Minibinder design against an actinomycete thioesterase domain-containing protein

Target sequence: MTDTDHNFLTTIGAPLPQADDGHATLTMDADDRHLNDAGTVHGGLLATLVDTTMGAAILSVVDDETPATSQLTVTYLRPGKPGPLTVTATVRKRGDRLTICEAEVKQDGKSLVHALATFALKEN

Starting binder sequence: SEEELEEFIEELFPGGDEELRENLMIIFKILLKVAKELKEKGSDDSDIEFVISTYFQQIKQVAKQFGEEISEEDMQRLKKALLKILQ

In silico complex, binder last:
Amino acid sequence: MTDTDHNFLTTIGAPLPQADDGHATLTMDADDRHLNDAGTVHGGLLATLVDTTMGAAILSVVDDETPATSQLTVTYLRPGKPGPLTVTATVRKRGDRLTICEAEVKQDGKSLVHALATFALKEN
Amino acid sequence: SEEELEEFIEELFPGGDEELRENLMIIFKILLKVAKELKEKGSDDSDIEFVISTYFQQIKQVAKQFGEEISEEDMQRLKKALLKILQ
Repeated sequence: MTDTDHNFLTTIGAPLPQADDGHATLTMDADDRHLNDAGTVHGGLLATLVDTTMGAAILSVVDDETPATSQLTVTYLRPGKPGPLTVTATVRKRGDRLTICEAEVKQDGKSLVHALATFALKEN
Repeated sequence: SEEELEEFIEELFPGGDEELRENLMIIFKILLKVAKELKEKGSDDSDIEFVISTYFQQIKQVAKQFGEEISEEDMQRLKKALLKILQ
């Protein structure tokens, strides 16, 4: 049994983000499992994707630290539909007390959500 | 403009922690970007003001991490400054 068998990302069908130098990306197809009762992509899914992708971006620029989300602000710009989602995240500031990260989910070239989050870095 | 926001932050926290000021500048720039996208997609003023208010909660929490508080009066001044920049 691998760690991915119990991972929240595996449960929602999301791959691991690809991250380098404070930037991360994740691409996944939203399907019927990811929809709300109105038939659009669930807002909670989009929040999960940006939080996960921001964490990966931070991990790409730290050594023995684990990011812990302090606050996550998601602005829902447009509804999502079944099909490909592209998530990008960028570390904007690594401070002594807080790390600030920004993320976005796009579909068909348009932003669905924008996210701003602050993280605390915890030594392992 | 960015210069106007920098001056406002200095007025809020004269001689304050450099990391706090840098964090607030980053957050304000992001807020302006998001508010501009809302305006471009046709959101009304009340939706834009709601998003500004949401960011103000995060700004308050960031300031609190540095032992600072922002008064409701100063929050209203910041809101007016941001709305002017968005015109």

All structures and binding outcomes here came from computation rather than measurement.

Mutant 1. Changing binder Lys33 to Trp, Tyr55 to Leu and Gln65 to Asn sharply reduced predicted target engagement relative to the starting design. The mutant could not be placed reliably. Lys33 had formed a salt bridge with target Glu102, and Tyr55 a hydrogen bond with target His114, and neither replacement could supply these.

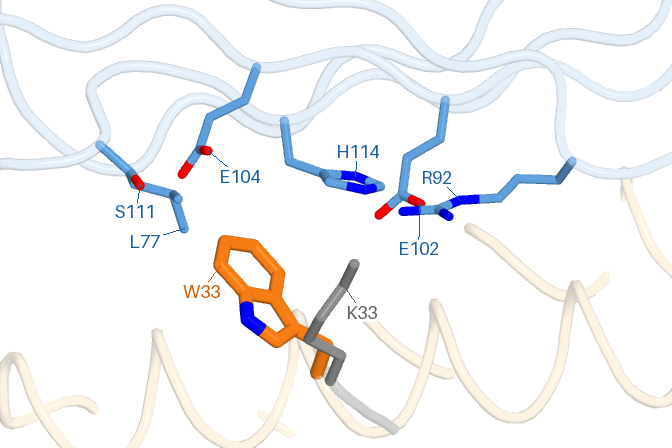
Lys33 to Trp near target Arg92, Glu102 and His114, with the old side chain gray, the new one orange and target residues blue. Dashes in these pictures mark polar contacts in a single prediction; the discussion ignores those that don't recur across predictions.

Mutant 2. With Glu37 to Ala, Thr54 to Glu and Val62 to Phe, the mutant was a much weaker predicted binder than the start. Ala37 gave up the salt bridge to target Arg78. Phe62 reached beyond target Leu98 to Ile100 and Thr118, but binder Glu19 lost its hydrogen bond to target Arg97, suggesting that the extra bulk disturbed the fit.

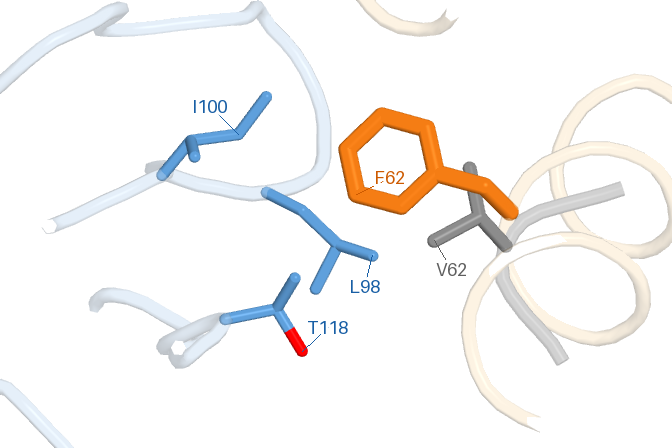
Val62 to Phe beside target Leu98, Ile100 and Thr118.

Mutant 3. Glu37 to Tyr, Gln57 to Asn and Gln58 to Met gave an improved predicted binder, which became the current lead. Tyr37 stayed against target Leu77 without the salt bridge, and Asn57 only grazed target Gln71. Met58, in helix 3, lost a hydrogen bond to target Thr73 but still lay against Gln71 and Leu116. Less polar side chains may have suited the two target leucines, though no change was tested alone.

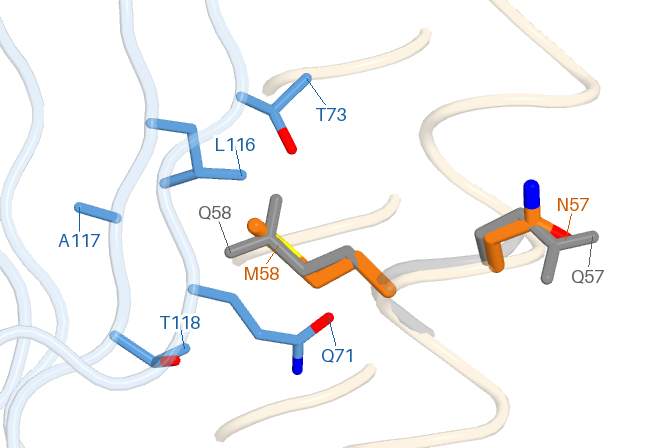
Gln58 to Met and Gln57 to Asn near target Gln71, Thr73 and Leu116.

Mutant 4. Glu19 to Ile, Ile27 to Val and Phe66 to Leu brought a large loss of predicted affinity against the current lead. No dependable pose emerged. Glu19, in helix 2, had hydrogen-bonded to the target's loop backbone at Asp96, Arg97 and Leu98, which an isoleucine side chain cannot do. The other changes shrank side chains that had touched target Ile100, Leu116 and Leu98.

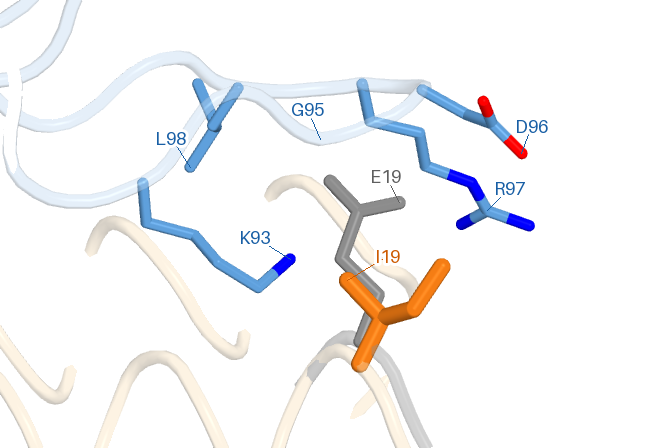
Glu19 to Ile, overlaid on the earlier design's pose, by target Gly95 to Leu98.

Mutant 5. For Glu19 to Lys with Leu38 to Glu, the prediction was unfavorable. Glu38 gained a salt bridge to target Arg78, and Lys19 removed a like-charge pairing with target Asp96. However, Lys19 made none of the backbone hydrogen bonds, which probably mattered more than charge matching.

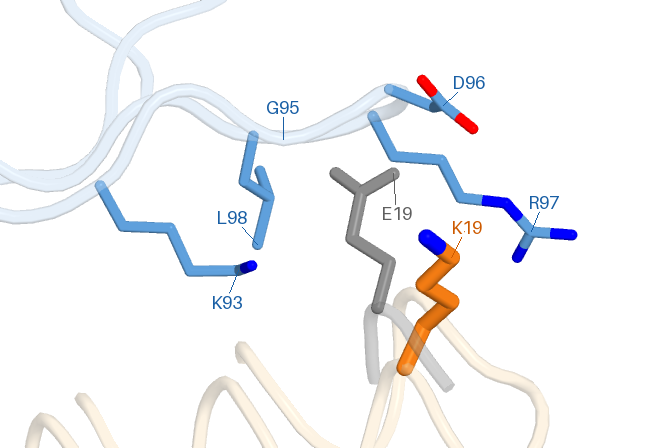
Glu19 to Lys near target Asp96, Arg97 and Leu98.

Mutant 6. With Asp17 to Pro, Gln65 to Leu and Ile85 to Leu, predicted binding was essentially unaffected, and the current lead was kept. Pro17 lost a salt bridge to target Arg97. Leu65 remained against target Leu98, trading a hydrogen bond to Ser70 for a backbone one to Arg97. Position 85 stayed off the interface.

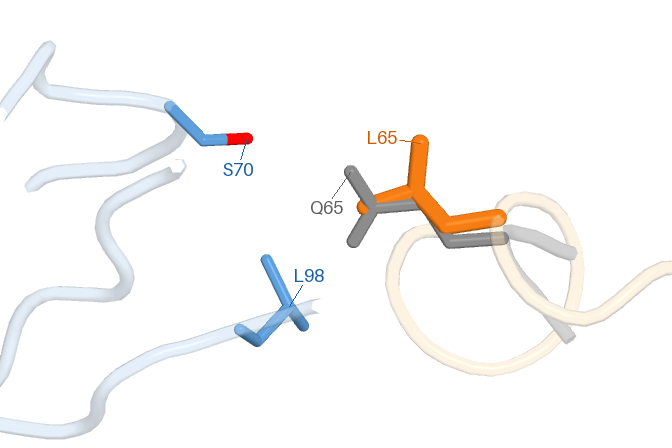
Gln65 to Leu beside target Ser70 and Leu98.

Mutant 7. Glu19 to Ser, Ile30 to Val and Leu38 to Ile reduced predicted engagement. Val30 preserved the contacts with target Glu102 and Leu116, while Ile38 only brushed target Leu77. Ser19 made no lasting contact, presumably being too short to reach the loop.

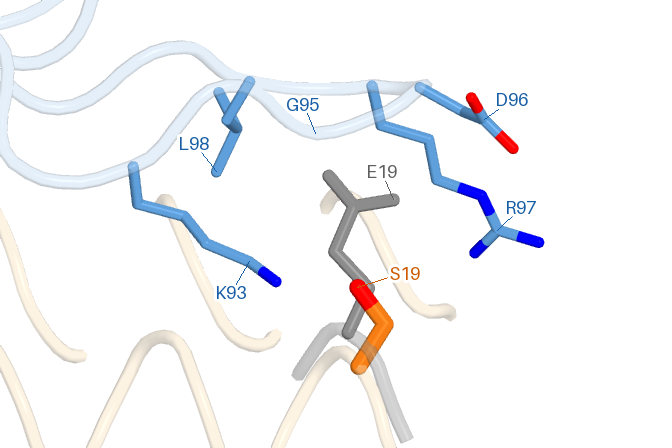
Glu19 to Ser near target Gly95 to Leu98.

Mutant 8. Met58 to Tyr with Gln65 to Phe made a far weaker predicted binder than the current lead. Tyr58 added hydrogen bonds to target Gln71 and Thr118, and Phe65 rested on target Arg97 and Leu98. Yet binder Thr54 and Tyr55 came off target Thr73, so the rings may have propped helix 3 away from the strands.

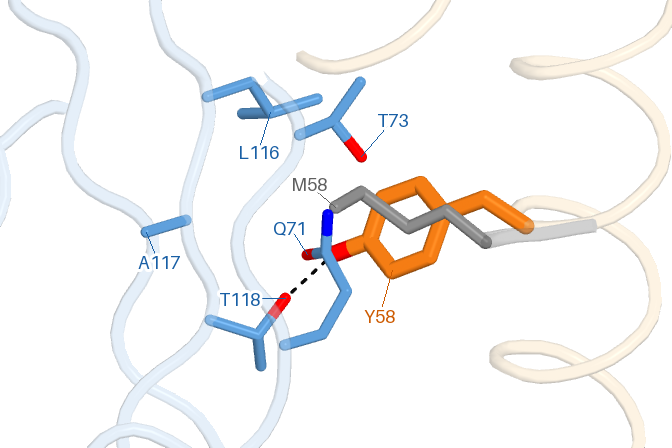
Met58 to Tyr among target Gln71, Thr73, Leu116 and Thr118.

Mutant 9. Leu38 to Tyr with Gln65 to Asp gave a compromised binder in the prediction. Tyr38 reached target Thr75 as well as Leu77. Asp65 lost contact with target Ser70 and Leu98, plausibly because a short, charged side chain covers a leucine poorly.

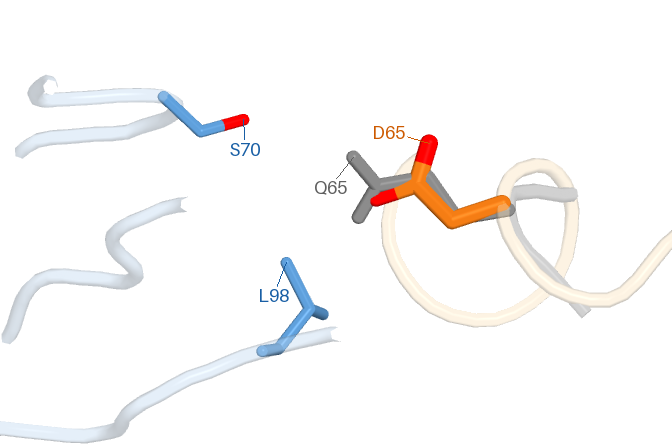
Gln65 to Asp near target Ser70 and Leu98.

Mutant 10. Glu19 to Ser, Glu22 to Ala and Gln61 to His caused a steep drop in predicted affinity. The binding position became uncertain. The changes removed both the carboxylate that had held the target loop and the one paired with target Lys93, and altered a contact with target Gln71.

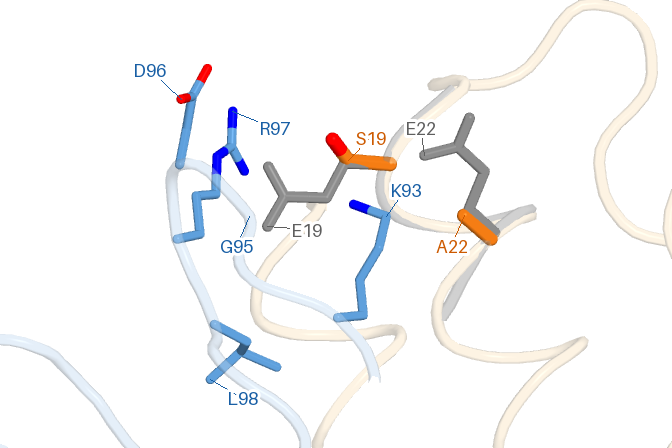
Glu19 to Ser and Glu22 to Ala, overlaid on the earlier design's pose, by target Lys93 to Leu98.

Mutant 11. The prediction for Glu22 to Pro with Phe66 to Met was strongly unfavorable. No convincing complex was modelled. Proline could not pair with target Lys93 and may have distorted helix 2, while Met66 replaced a ring that had covered target Arg97 and Leu98.

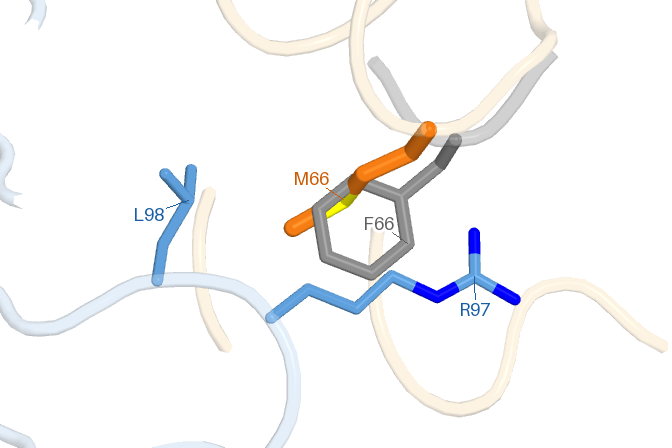
Phe66 to Met, overlaid on the earlier design's pose, by target Arg97 and Leu98.

Mutant 12. With Glu19 to Asp, Ile30 to Glu and Lys41 to Glu, predicted binding suffered badly. The pose was again unresolved. Asp19 kept the charge but perhaps lacked the reach, and Glu30 put an acid where isoleucine had touched target Glu102 and Leu116.

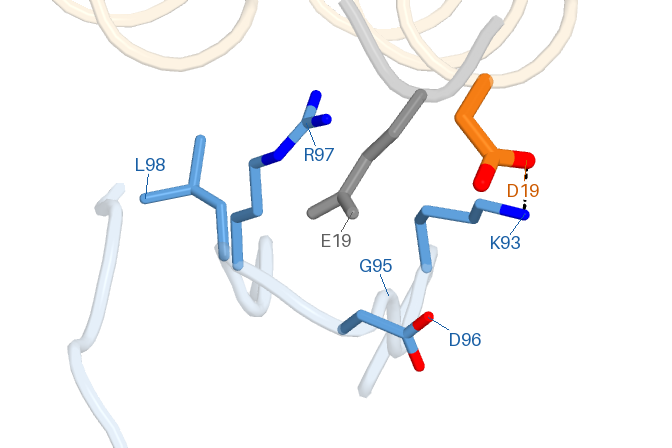
Glu19 to Asp near target Gly95 to Leu98.

Mutant 13. Asn23 to Phe, Ile30 to Gln and Lys41 to Glu greatly reduced predicted engagement. Gln30 kept target Leu116 but lost Glu102, and Glu41 traded a backbone hydrogen bond with target Leu77 for a salt bridge to Arg78. Phe23 spread onto target Lys93, Gly95 and Leu98, possibly crowding binder Glu19, which lost its hydrogen bond to that leucine.

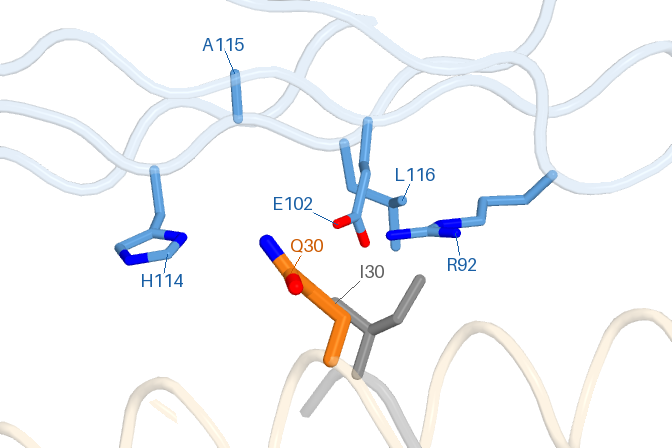
Ile30 to Gln near target Arg92, Glu102 and Leu116.

Mutant 14. Ile30 to Thr with Gln61 to Gly made a stronger predicted binder, which became the current lead. Thr30 kept target Leu116 but left Glu102, Gly61 scarcely met target Gln71, and binder Met58 gained target Ala117. Smaller side chains may have let the helices settle closer, though the contacts did not clearly explain the gain.

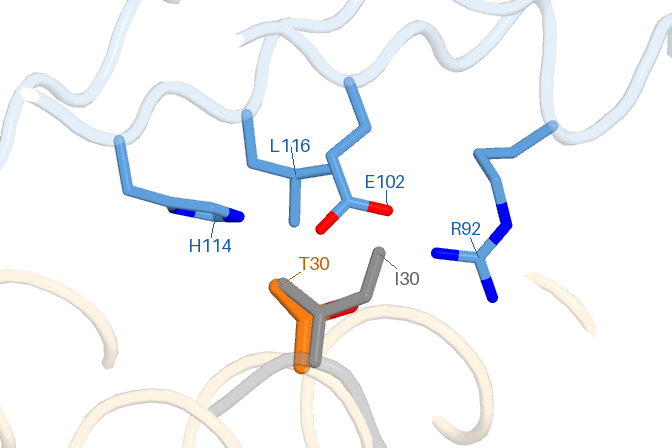
Ile30 to Thr near target Glu102, His114 and Leu116.

Mutant 15. Glu19 to Met, Ile26 to Leu and Lys41 to Gln gave a severely compromised binder in the prediction. No trustworthy placement was found. Methionine offered length without the carboxylate for the target loop, and Leu26 reshaped a side chain that had fitted against target Arg92, Lys93 and Ile100.

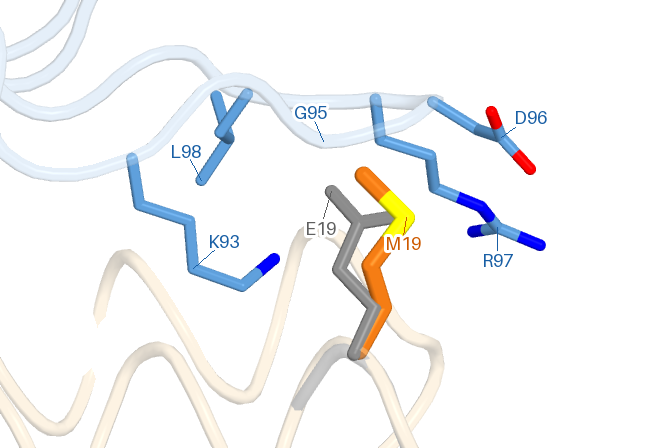
Glu19 to Met, overlaid on the earlier design's pose, by target Gly95 to Leu98.

Mutant 16. Lys41 to Ile with Tyr55 to Phe produced a large fall in predicted affinity. Phe55 kept the contacts with target Thr73 and Leu116, and position 41 remained marginal. Binder Met58 lost target Ala117, but the contacts otherwise left the drop unexplained.

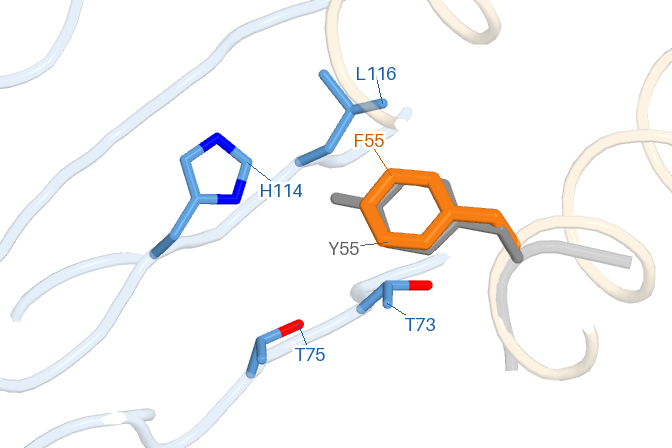
Tyr55 to Phe among target Thr73, Thr75, His114 and Leu116.

Mutant 17. For Val34 to Asp with Gln65 to Glu, the prediction was highly unfavorable. Glu65 retained the old contacts, and Asp34 added hydrogen bonds to target Thr75 and His114. The cost of partly burying new charges probably outweighed those bonds.

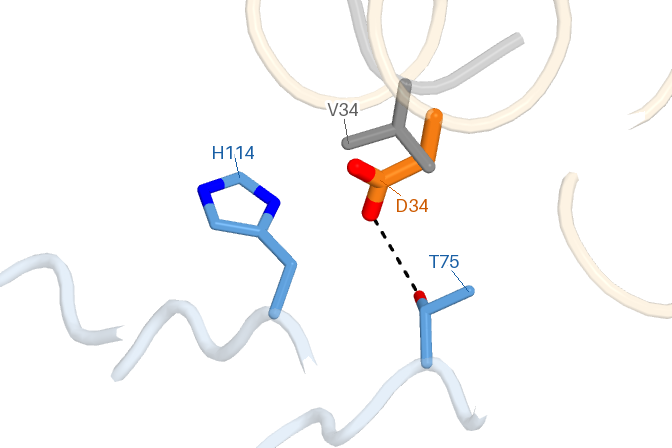
Val34 to Asp beside target Thr75 and His114.

The best design overall was mutant 14, predicted to bind far better than the start, with a confidently modelled interface. It carried Ile30 to Thr, Glu37 to Tyr, Gln57 to Asn, Gln58 to Met and Gln61 to Gly.

Final binder sequence: SEEELEEFIEELFPGGDEELRENLMIIFKTLLKVAKYLKEKGSDDSDIEFVISTYFNMIKGVAKQFGEEISEEDMQRLKKALLKILQ

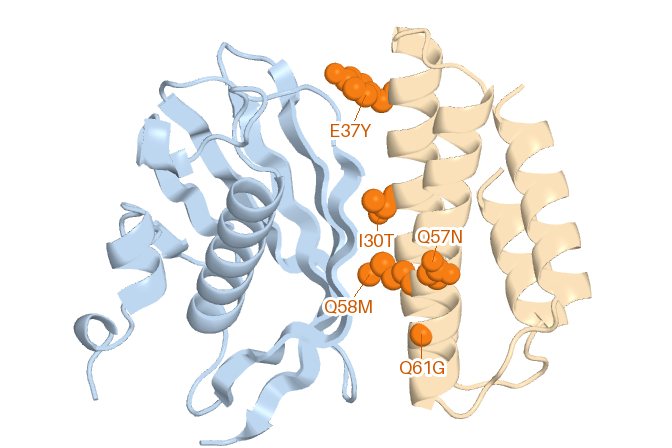
The final complex, with the target pale blue, the binder pale orange and side chains that differ from the start as orange spheres.

Since changes always came in groups, preferences at single positions were inferences. At the target's loop, the predictions favored binder Glu19 for backbone hydrogen bonds to Asp96 through Leu98, and every mutant replacing it fared worse. Nearby, they favored acidic Glu22 opposite target Lys93, Val62 against target Leu98 and aromatic Phe66 on target Arg97.

Across the strands, the predictions favored mostly uncharged packing: binder Ile27, Thr30, Tyr55 and Met58 around target Leu116, Ile26 by target Ile100, and Val34 on target Thr75 and His114. Binder Tyr37 and Leu38 covered target Leu77, and Lys33 paired with target Glu102. Small Gly61 was compatible with the best result, while mutants replacing Lys41 all did poorly.

The predictions argued against rings at binder positions 23, 58 and 62, and against acids at 30, 34, 38 and 65. An added salt bridge or hydrogen bond did not by itself improve predicted binding.